# Substitutions in a nanobody directed at a DUF4258 domain-containing protein

The target was a DUF4258 domain-containing protein from Candidatus Curtissbacteria.

Target sequence: MKIVFTKHASKKFSDFKDFGIIITQLQVKNVVLKSKYNLSDNGNKISASSFNENHNLRVVYKEEKGDIIIITFYIYKKGRYGEY

Starting nanobody (VHH), numbered sequentially along the chain: EVQLVESGGRLVRTGGSLRLSCAASGYTDDDFLYGWFRQAPGKEREVVAAISLSFRRTWYADSVKGRFTISRDNAKNTVYLQMNSLKPEDTAVYYCARIDYLSGEFRSPEEYDYWGQGTQVTVSS

This is the structural model for those sequences.
């Protein structure tokens, strides 16, 4: 099983860094591998875990042929999607 | 309903200064990302500055760095754009916009959920 980032998802690390926020590939991979909040929608999966005291990191991905493909990720305030 | 209302756009001479305001109504949160965009005639809308209060971060396009400053007054629920050393190239309609999360894609107009109606800034030679 491999975890692969799309070109779009790979660019987001630098976009966040340009805004002064560091998100690592390991943090994103851990959301997928260790998340307690998971949702499926039309072949896409959404996982979320804590980013800091007040925010979650949310990852959108799909599974193809036993591999995980990271489509995108973003940060949002805890509680927005029913996650506490 | 969320509304963003820009004000302060006017005619100003090259080298002048101007402050734009963006008053937000409705639900507000420090977690929101605000951006100032501009659109000159015949050009695509472009981001010039962005601010996140919860992460205490600002960002500026290279074309405005050192001349423009984005800030927020939490008490008034208002975002400002201070524009100094104005040039004719800064002539555009300026728009305030908001995303209710931090996407990383703050440069992309498509990522913003709410937009103001715009305010015209004209810089004369």
């Amino acid at each position: 099983m491999k975890i692969v980032f799309t070109k779009h998802a790979s660019k987001k690390f630098s976009d966040f860094k340009d805004f002064g926020i560091i998100i690592t590939q390991l943090q994103v991979k851990n959301v997928v591998l260790k998340s307690k909040y998971n949702l499926s929608d039309n072949g896409n999966k959404i996982s979320a875990s804590s980013f800091n005291e007040n925010h979650n990191l949310r990852v959108v991905y799909k599974e193809e042929k036993g591999d995980i493909i990271i489509i995108t990720f973003y940060i949002y305030k805890k509680g927005r999607y029913g996650e506490y | 309903e969320v509304q963003l209302v820009e004000s302060g756009g006017r005619l100003v001479r090259t080298g002048g200064s101007l402050r734009l305001s963006c008053a937000a109504s409705g639900y507000t949160d420090d977690d929101f990302l605000y951006g100032w965009f501009r659109q000159a005639p015949g050009k695509e809308r472009e981001v010039v500055a962005a601010i996140s209060l919860s992460f205490r971060r600002t960002w500026y396009a290279d074309s405005v760095k050192g001349r423009f400053t984005i800030s927020r007054d939490n008490a008034k629920n208002t975002v400002y754009l201070q524009m100094n050393s104005l040039k004719p190239e800064d002539t555009a309609v300026y728009y305030c916009a908001r995303i209710d999360y931090l996407s990383g894609e703050f440069r992309s107009p498509e990522e913003y959920d709410y937009w103001g109606q715009g305010t015209q800034v004209t810089v004369s030679s």

None of these binders was made or assayed, and all structures and binding effects are predictions.

## F55->L

The substitution F55->L, in CDR2 of the binder, underperformed the starting sequence in silico. F55 had rested against target residues I21, F51, H55 and I75, whereas the mutant could not be placed reliably on the target. Leucine was probably too small to cover this largely hydrophobic patch, and F55 was retained.

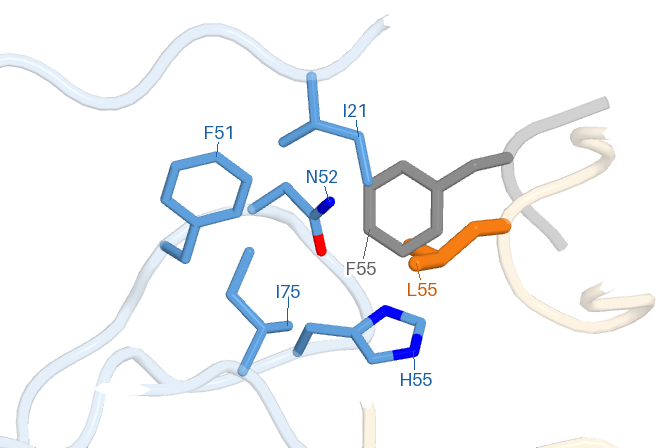
F55->L beside target I21, F51, H55 and I75, with the old side chain in gray, the new one in orange and target residues in blue. Here and below, any dashes link polar atoms that lie close in one sampled model; a bond that most other predictions lack is treated as absent in the text.

## R107->E

With the CDR3 charge reversal R107->E, the nanobody was expected to be a much weaker binder. R107 had formed salt bridges with D15 and D18 on a target helix. Glutamate would face these carboxylates with a like charge, which plausibly explains why no dependable complex emerged. The arginine was kept.

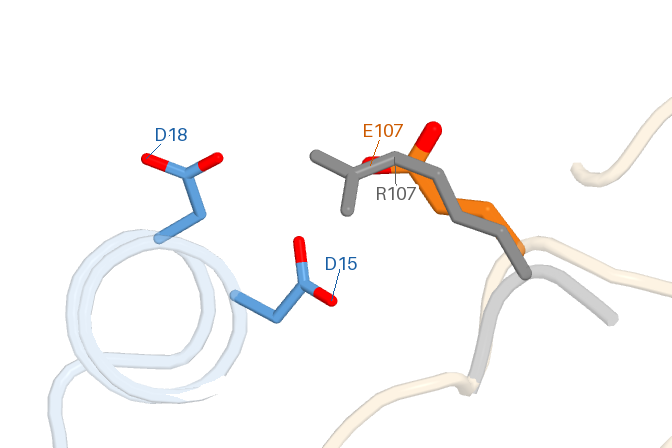
R107->E with target D15 and D18.

## R57->W

The CDR2 mutant R57->W underperformed in silico and was set aside. R57 had lain against target F19 and G20 and donated a hydrogen bond to the G20 backbone. The mutant's binding mode was uncertain, but a broad, rigid indole may have fitted this spot less readily than the flexible arginine.

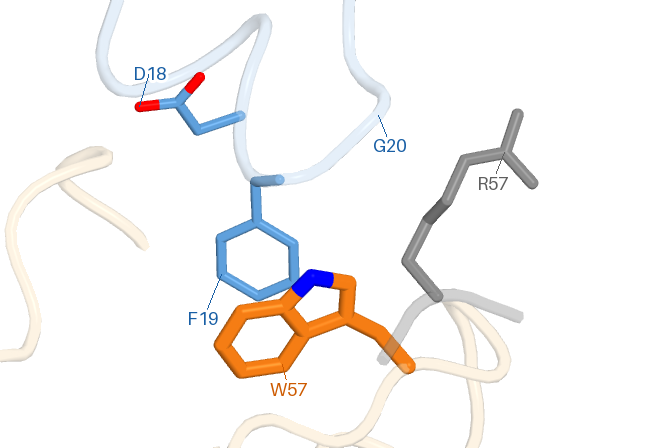
R57->W near target D18, F19 and G20.

## L33->Y/L102->T

Pairing L33->Y in CDR1 with L102->T in CDR3 gave what was expected to be a weaker binder. Both leucines had touched target F19, and L102 also reached F16, I21 and I75 while hydrogen bonding, backbone to backbone, with I75. The mutant had no well-defined placement. Tyrosine may have crowded F19, or threonine may have supplied too little nonpolar surface, but the effects could not be separated and neither substitution was kept.

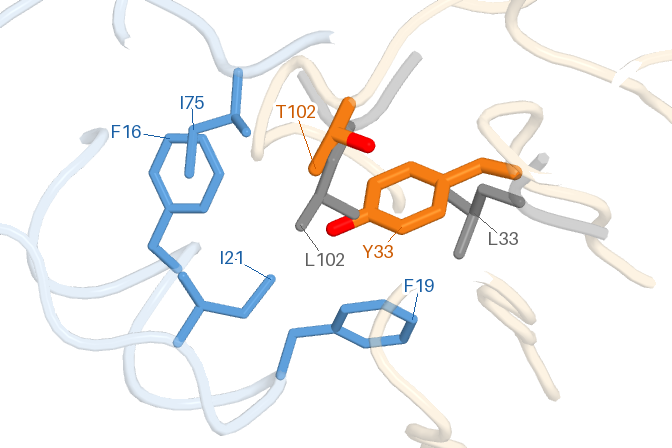
L33->Y/L102->T among target F16, F19, I21 and I75.

## S103->V

S103->V, in CDR3, underperformed by a wide margin in silico and was discarded. S103 had used its backbone to hydrogen bond with target K12. Valine could in principle do the same, yet no credible complex was obtained, suggesting that its branched side chain lacked room or disturbed the loop.

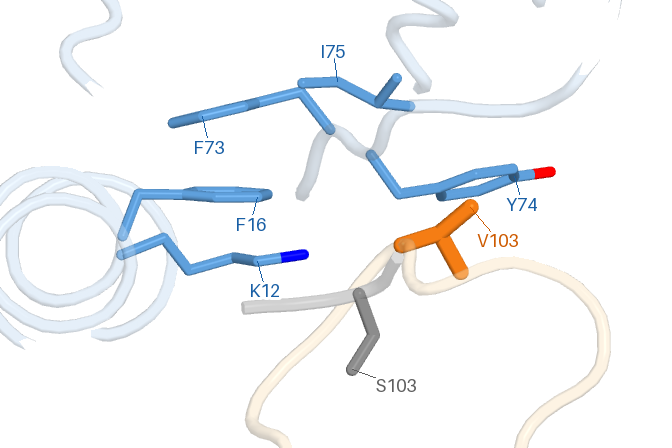
S103->V superimposed on the parent pose, with target K12, F16 and F73 to I75.

## G104->K

A far weaker binder was expected from the CDR3 substitution G104->K, which was rejected. G104 had only grazed target D15 and F16, and the mutant found no settled orientation. Although lysine might have paired with D15, the loop probably passed too near the target helix to admit a side chain.

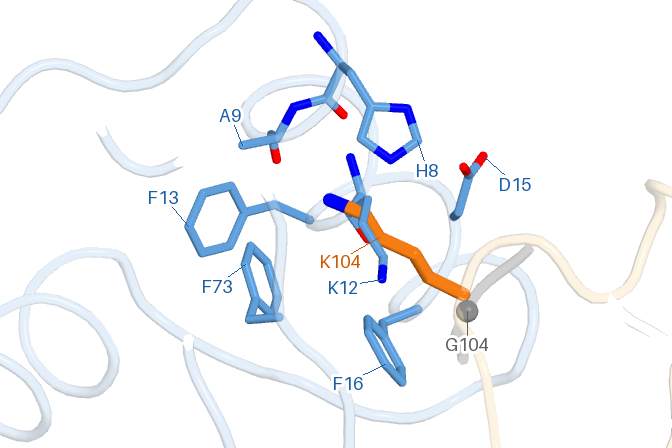
G104->K overlaid on the parent pose, with target residues including H8, K12, D15, F16 and F73.

## S52->D/S54->Y

The CDR2 double mutant S52->D/S54->Y underperformed in silico, leaving the parent sequence unchanged. S52 had sat against target F19, while S54 made only glancing contact with target H55. No trustworthy arrangement was found for the mutant. A carboxylate beside the F19 ring could be costly to desolvate, although the bulk of tyrosine may equally have been responsible.

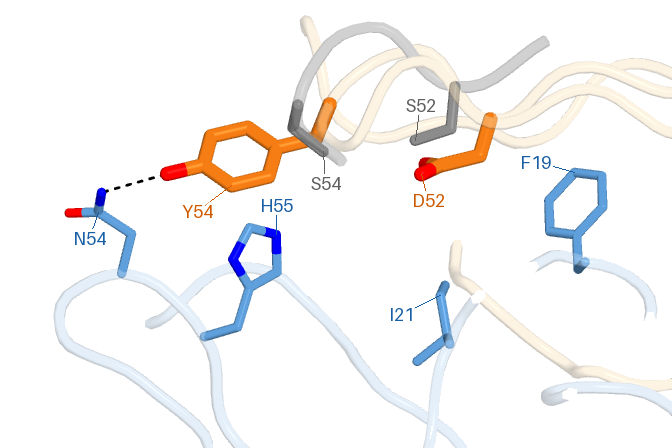
S52->D/S54->Y with target F19, I21, N54 and H55.

## R57->I

The CDR2 mutant R57->I outperformed the starting sequence in silico and became the parent sequence. Isoleucine gave up the hydrogen bond to the target G20 backbone, but stayed against F19 and G20 and additionally reached I21. A compact aliphatic group appeared to suit this nonpolar stretch better than arginine. The gain came even though binder L102 lost its packing against target F16, F19 and I21.

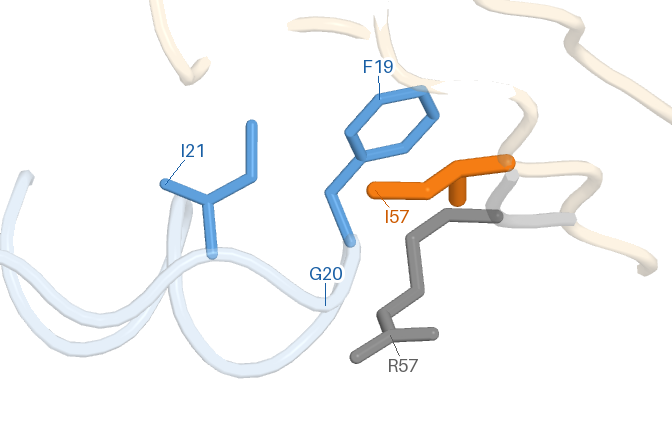
R57->I beside target F19, G20 and I21.

## S103->M

Carrying S103->M in CDR3, the nanobody was expected to be a much weaker binder than the new parent sequence. The backbone hydrogen bond from position 103 to target K12 could not be assessed, because the mutant's placement was unreliable. Methionine is unbranched, so its shared outcome with valine pointed to size or loss of the hydroxyl more than to branching. Serine stayed.

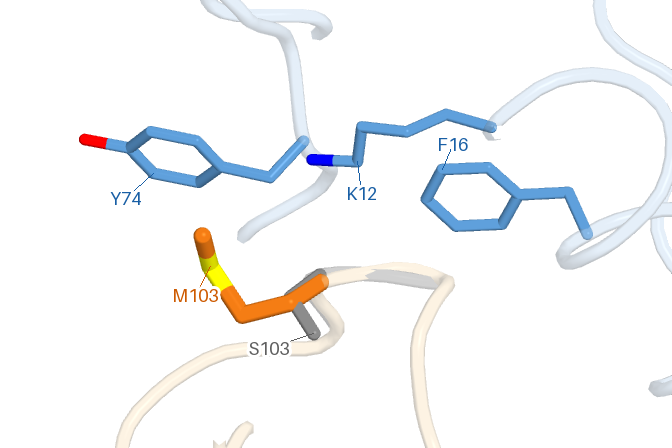
S103->M with target K12, F16 and Y74.

## F55->L in the I57 background

Repeated alongside I57, F55->L underperformed in silico and was not adopted. Here the mutant complex could be examined: leucine still met target I21 and H55 but no longer reached F51 or I75. This supported the inference that the aromatic ring spanned more of the patch.

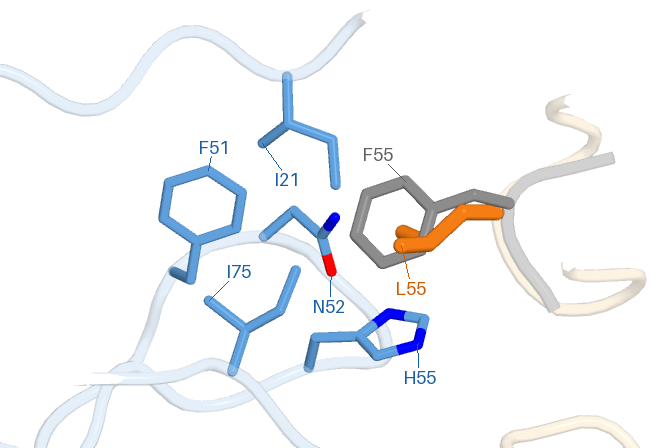
F55->L in the I57 background, with target I21, F51, H55 and I75.

## F32->D

The CDR1 mutant F32->D was expected to be a stronger binder, and the substitution joined I57 in the parent sequence. F32 had only brushed target R80, and aspartate made no persistent contact of its own. The differences lay elsewhere in the binder: D29 gained a backbone hydrogen bond to target K77, D30 formed a salt bridge with target R80, and S54 came to lie against K77 as D31 ceased to pack there. The benefit may therefore have been indirect, with a more acidic CDR1 settling differently against this basic region.

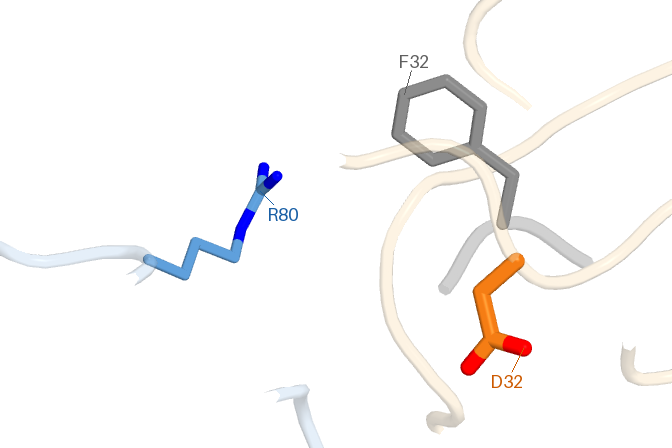
F32->D and target R80.

## I57->F

In silico, the CDR2 substitution I57->F heavily underperformed the parent sequence and was dropped. Isoleucine had fitted against target F19, G20 and I21, whereas phenylalanine yielded no convincing complex. Together with the tryptophan result, this suggested that hydrophobicity alone was insufficient and that aromatic rings had an unsuitable shape for the site.

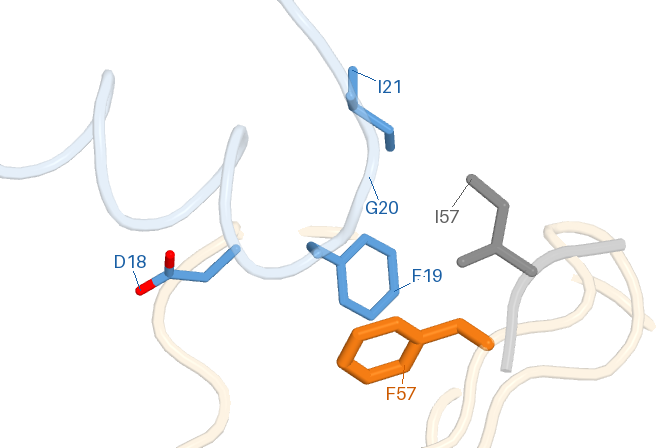
I57->F near target D18, F19, G20 and I21.

## G104->R

G104->R, in CDR3, was expected to produce a far weaker binder, so glycine remained. Its light contact with target D15 and F16 gave way to an undetermined binding mode. As with lysine, any attraction to D15 seemed unable to offset the cost of accommodating a long side chain.

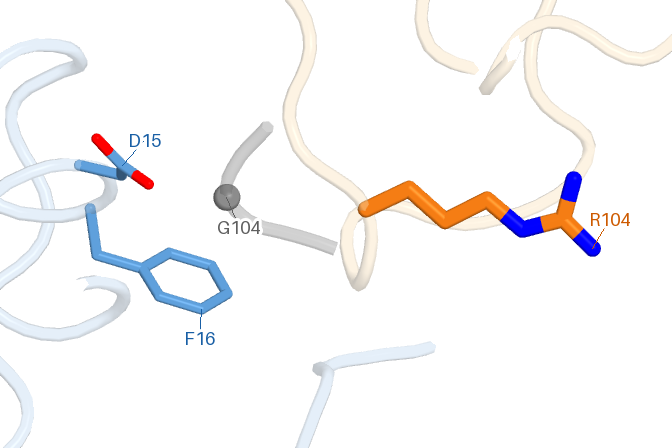
G104->R placed on the parent pose, with target D15 and F16.

## F55->L/S103->G

The mutant F55->L/S103->G, altered in CDR2 and CDR3, underperformed severely in silico and was not carried forward. In the parent sequence, F55 covered target I21, F51, H55 and I75, and the S103 backbone bonded to target K12; the mutant could not be positioned with any certainty. F55->L alone had cost less in earlier backgrounds, hinting that glycine added to the loss, perhaps by loosening CDR3. Its effect was not isolated, however.

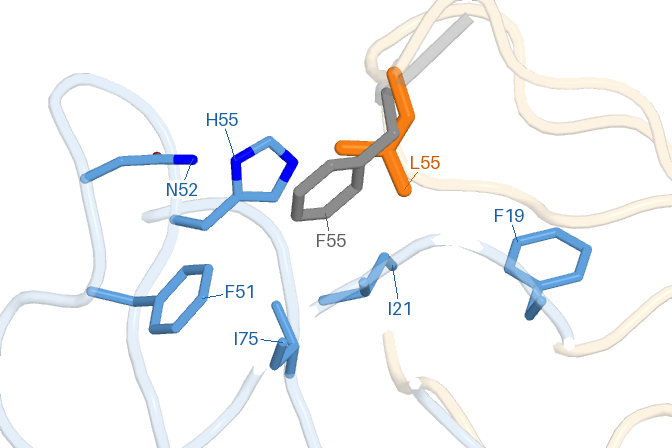
F55->L from the double mutant, overlaid on the parent pose with target F19, I21, F51, H55 and I75.

## D32->I/I99->A

Combining D32->I in CDR1 with I99->A in CDR3 outperformed the parent sequence in silico, and both substitutions were adopted. Where aspartate had lacked a lasting partner, I32 nestled against target H55, I75, Y76 and K77. Position 99 had no stable contact before or after, while binder L102 recovered its packing on target F19. The new nonpolar contacts of I32 offered the most visible explanation, but A99 might have helped CDR3 to settle, so the gain belonged to the pair.

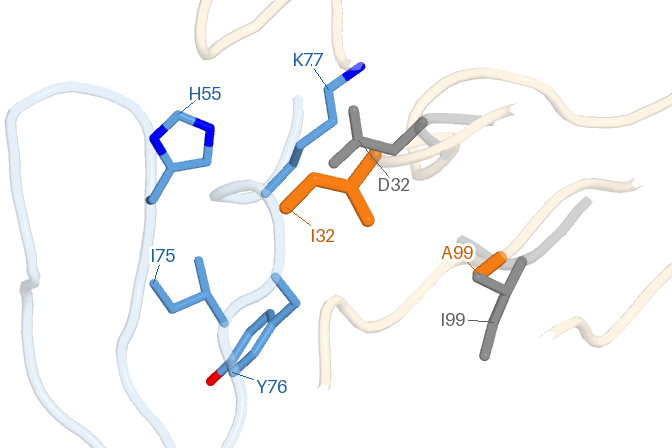
D32->I/I99->A with target H55, I75, Y76 and K77.

## W59->N/G104->Y

A much weaker binder was expected when W59->N in CDR2 accompanied G104->Y in CDR3, and both were rejected. W59 had leaned on target F19, and G104 had skimmed K12, D15 and F16. The mutant gave no interpretable interface. Crowding by tyrosine would agree with the other results at position 104, although removal of the indole from F19 may also have contributed.

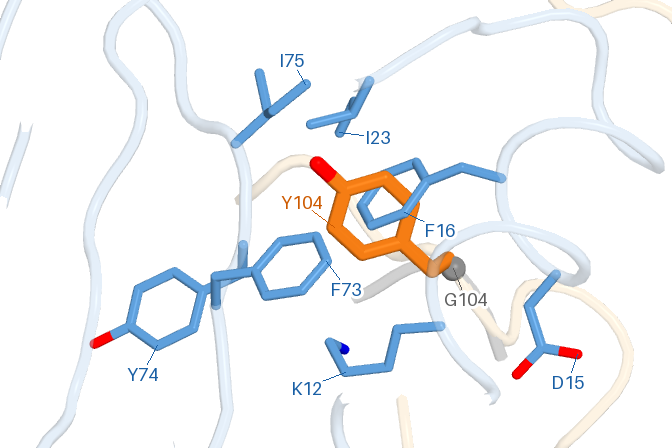
G104->Y from the double mutant, superimposed on the parent pose with target residues including K12, D15, F16 and F73.

## I57->A

Shortening the CDR2 side chain through I57->A underperformed in silico, and isoleucine was retained. Alanine kept contact with target F19 but fell short of G20 and I21. Binder S54 also lost a hydrogen bond to target H55, and new packing by binder D29 on K77 and binder A50 on F19 evidently did not compensate. Position 57 thus seemed to favor an aliphatic group of intermediate size.

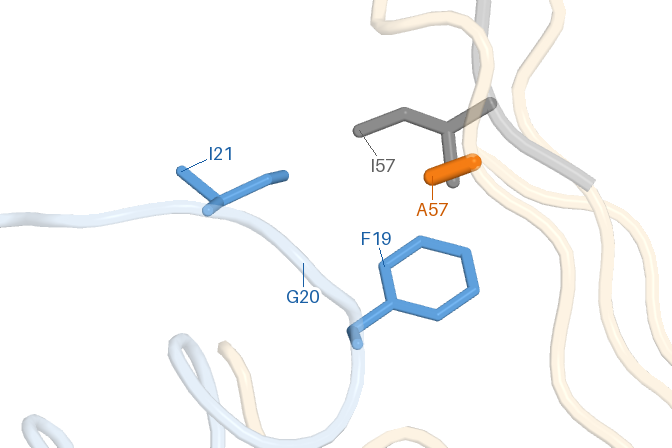
I57->A beside target F19, G20 and I21.

## G104->A

The CDR3 mutant G104->A was expected to be a far weaker binder and was discarded. Glycine had lain at the edge of contact with target K12, D15 and F16, and adding just a methyl group left the complex unresolved. Either there was no room for a side chain, or the loop required backbone angles that only glycine readily adopts.

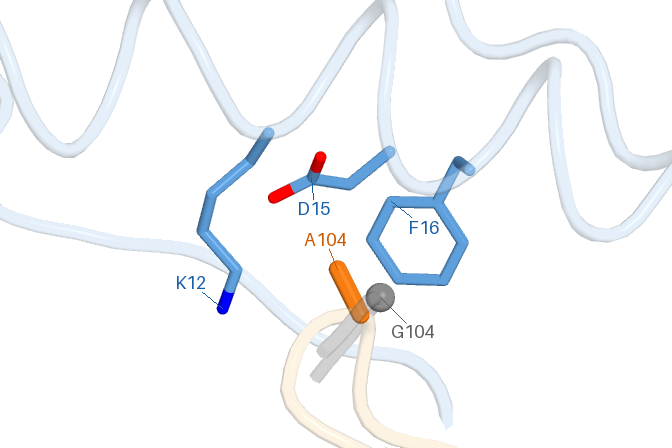
G104->A with target K12, D15 and F16.

## F55->L in the I32/I57/A99 background

In this background, F55->L performed about as well as the parent sequence in silico, and F55 was left in place. Leucine retained contact with target H55 but lost I21, F51 and I75, so the contacts did not explain the neutral outcome. Possibly the remodelled interface depended less on position 55.

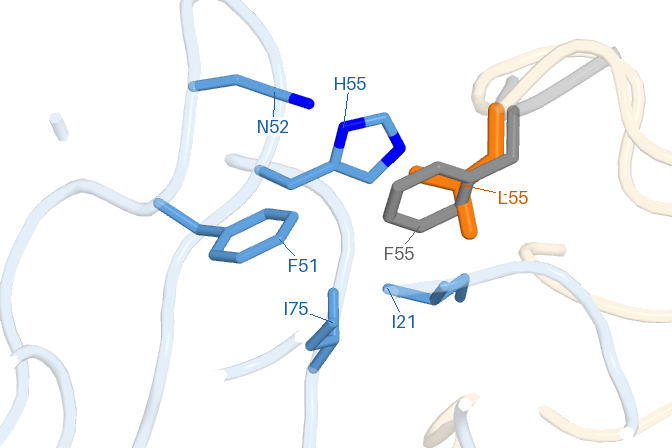
F55->L in the I32/I57/A99 background, with target I21, F51, H55 and I75.

## F32->I/R57->I/I99->A and the preferences of the target

The best design overall differed from the starting sequence by F32->I/R57->I/I99->A. It was expected to be a much stronger binder, and its interface was predicted with confidence.

Final sequence: EVQLVESGGRLVRTGGSLRLSCAASGYTDDDILYGWFRQAPGKEREVVAAISLSFRITWYADSVKGRFTISRDNAKNTVYLQMNSLKPEDTAVYYCARADYLSGEFRSPEEYDYWGQGTQVTVSS

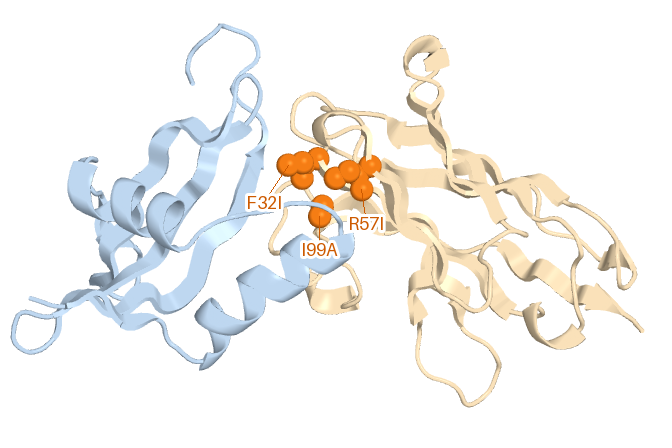
The final complex, with the target in pale blue, the binder in pale orange and the side chains of F32->I/R57->I/I99->A as orange spheres.

The predictions favored a binder that surrounded target F19 with mostly nonpolar side chains, supplied here by L33, S52, I57, W59, L102 and F106. At binder position 57, isoleucine spanned target F19 to I21 and was preferred to arginine, alanine and the aromatic residues tried. On the target strands, the predictions favored hydrophobic coverage from binder F55, Y101, L102 and I32, the last assessed only together with A99. Leucine at position 55 was tolerated only in the final background and offered no advantage.

Along the target helix, the predictions favored keeping serine at binder position 103, with its backbone bonded to target K12, glycine at 104, and a positive charge at 107 facing target D18. The substitutions most clearly to be avoided were a larger nonpolar residue at 103, an added side chain at 104, an acidic residue at 107 and an aromatic ring at 57.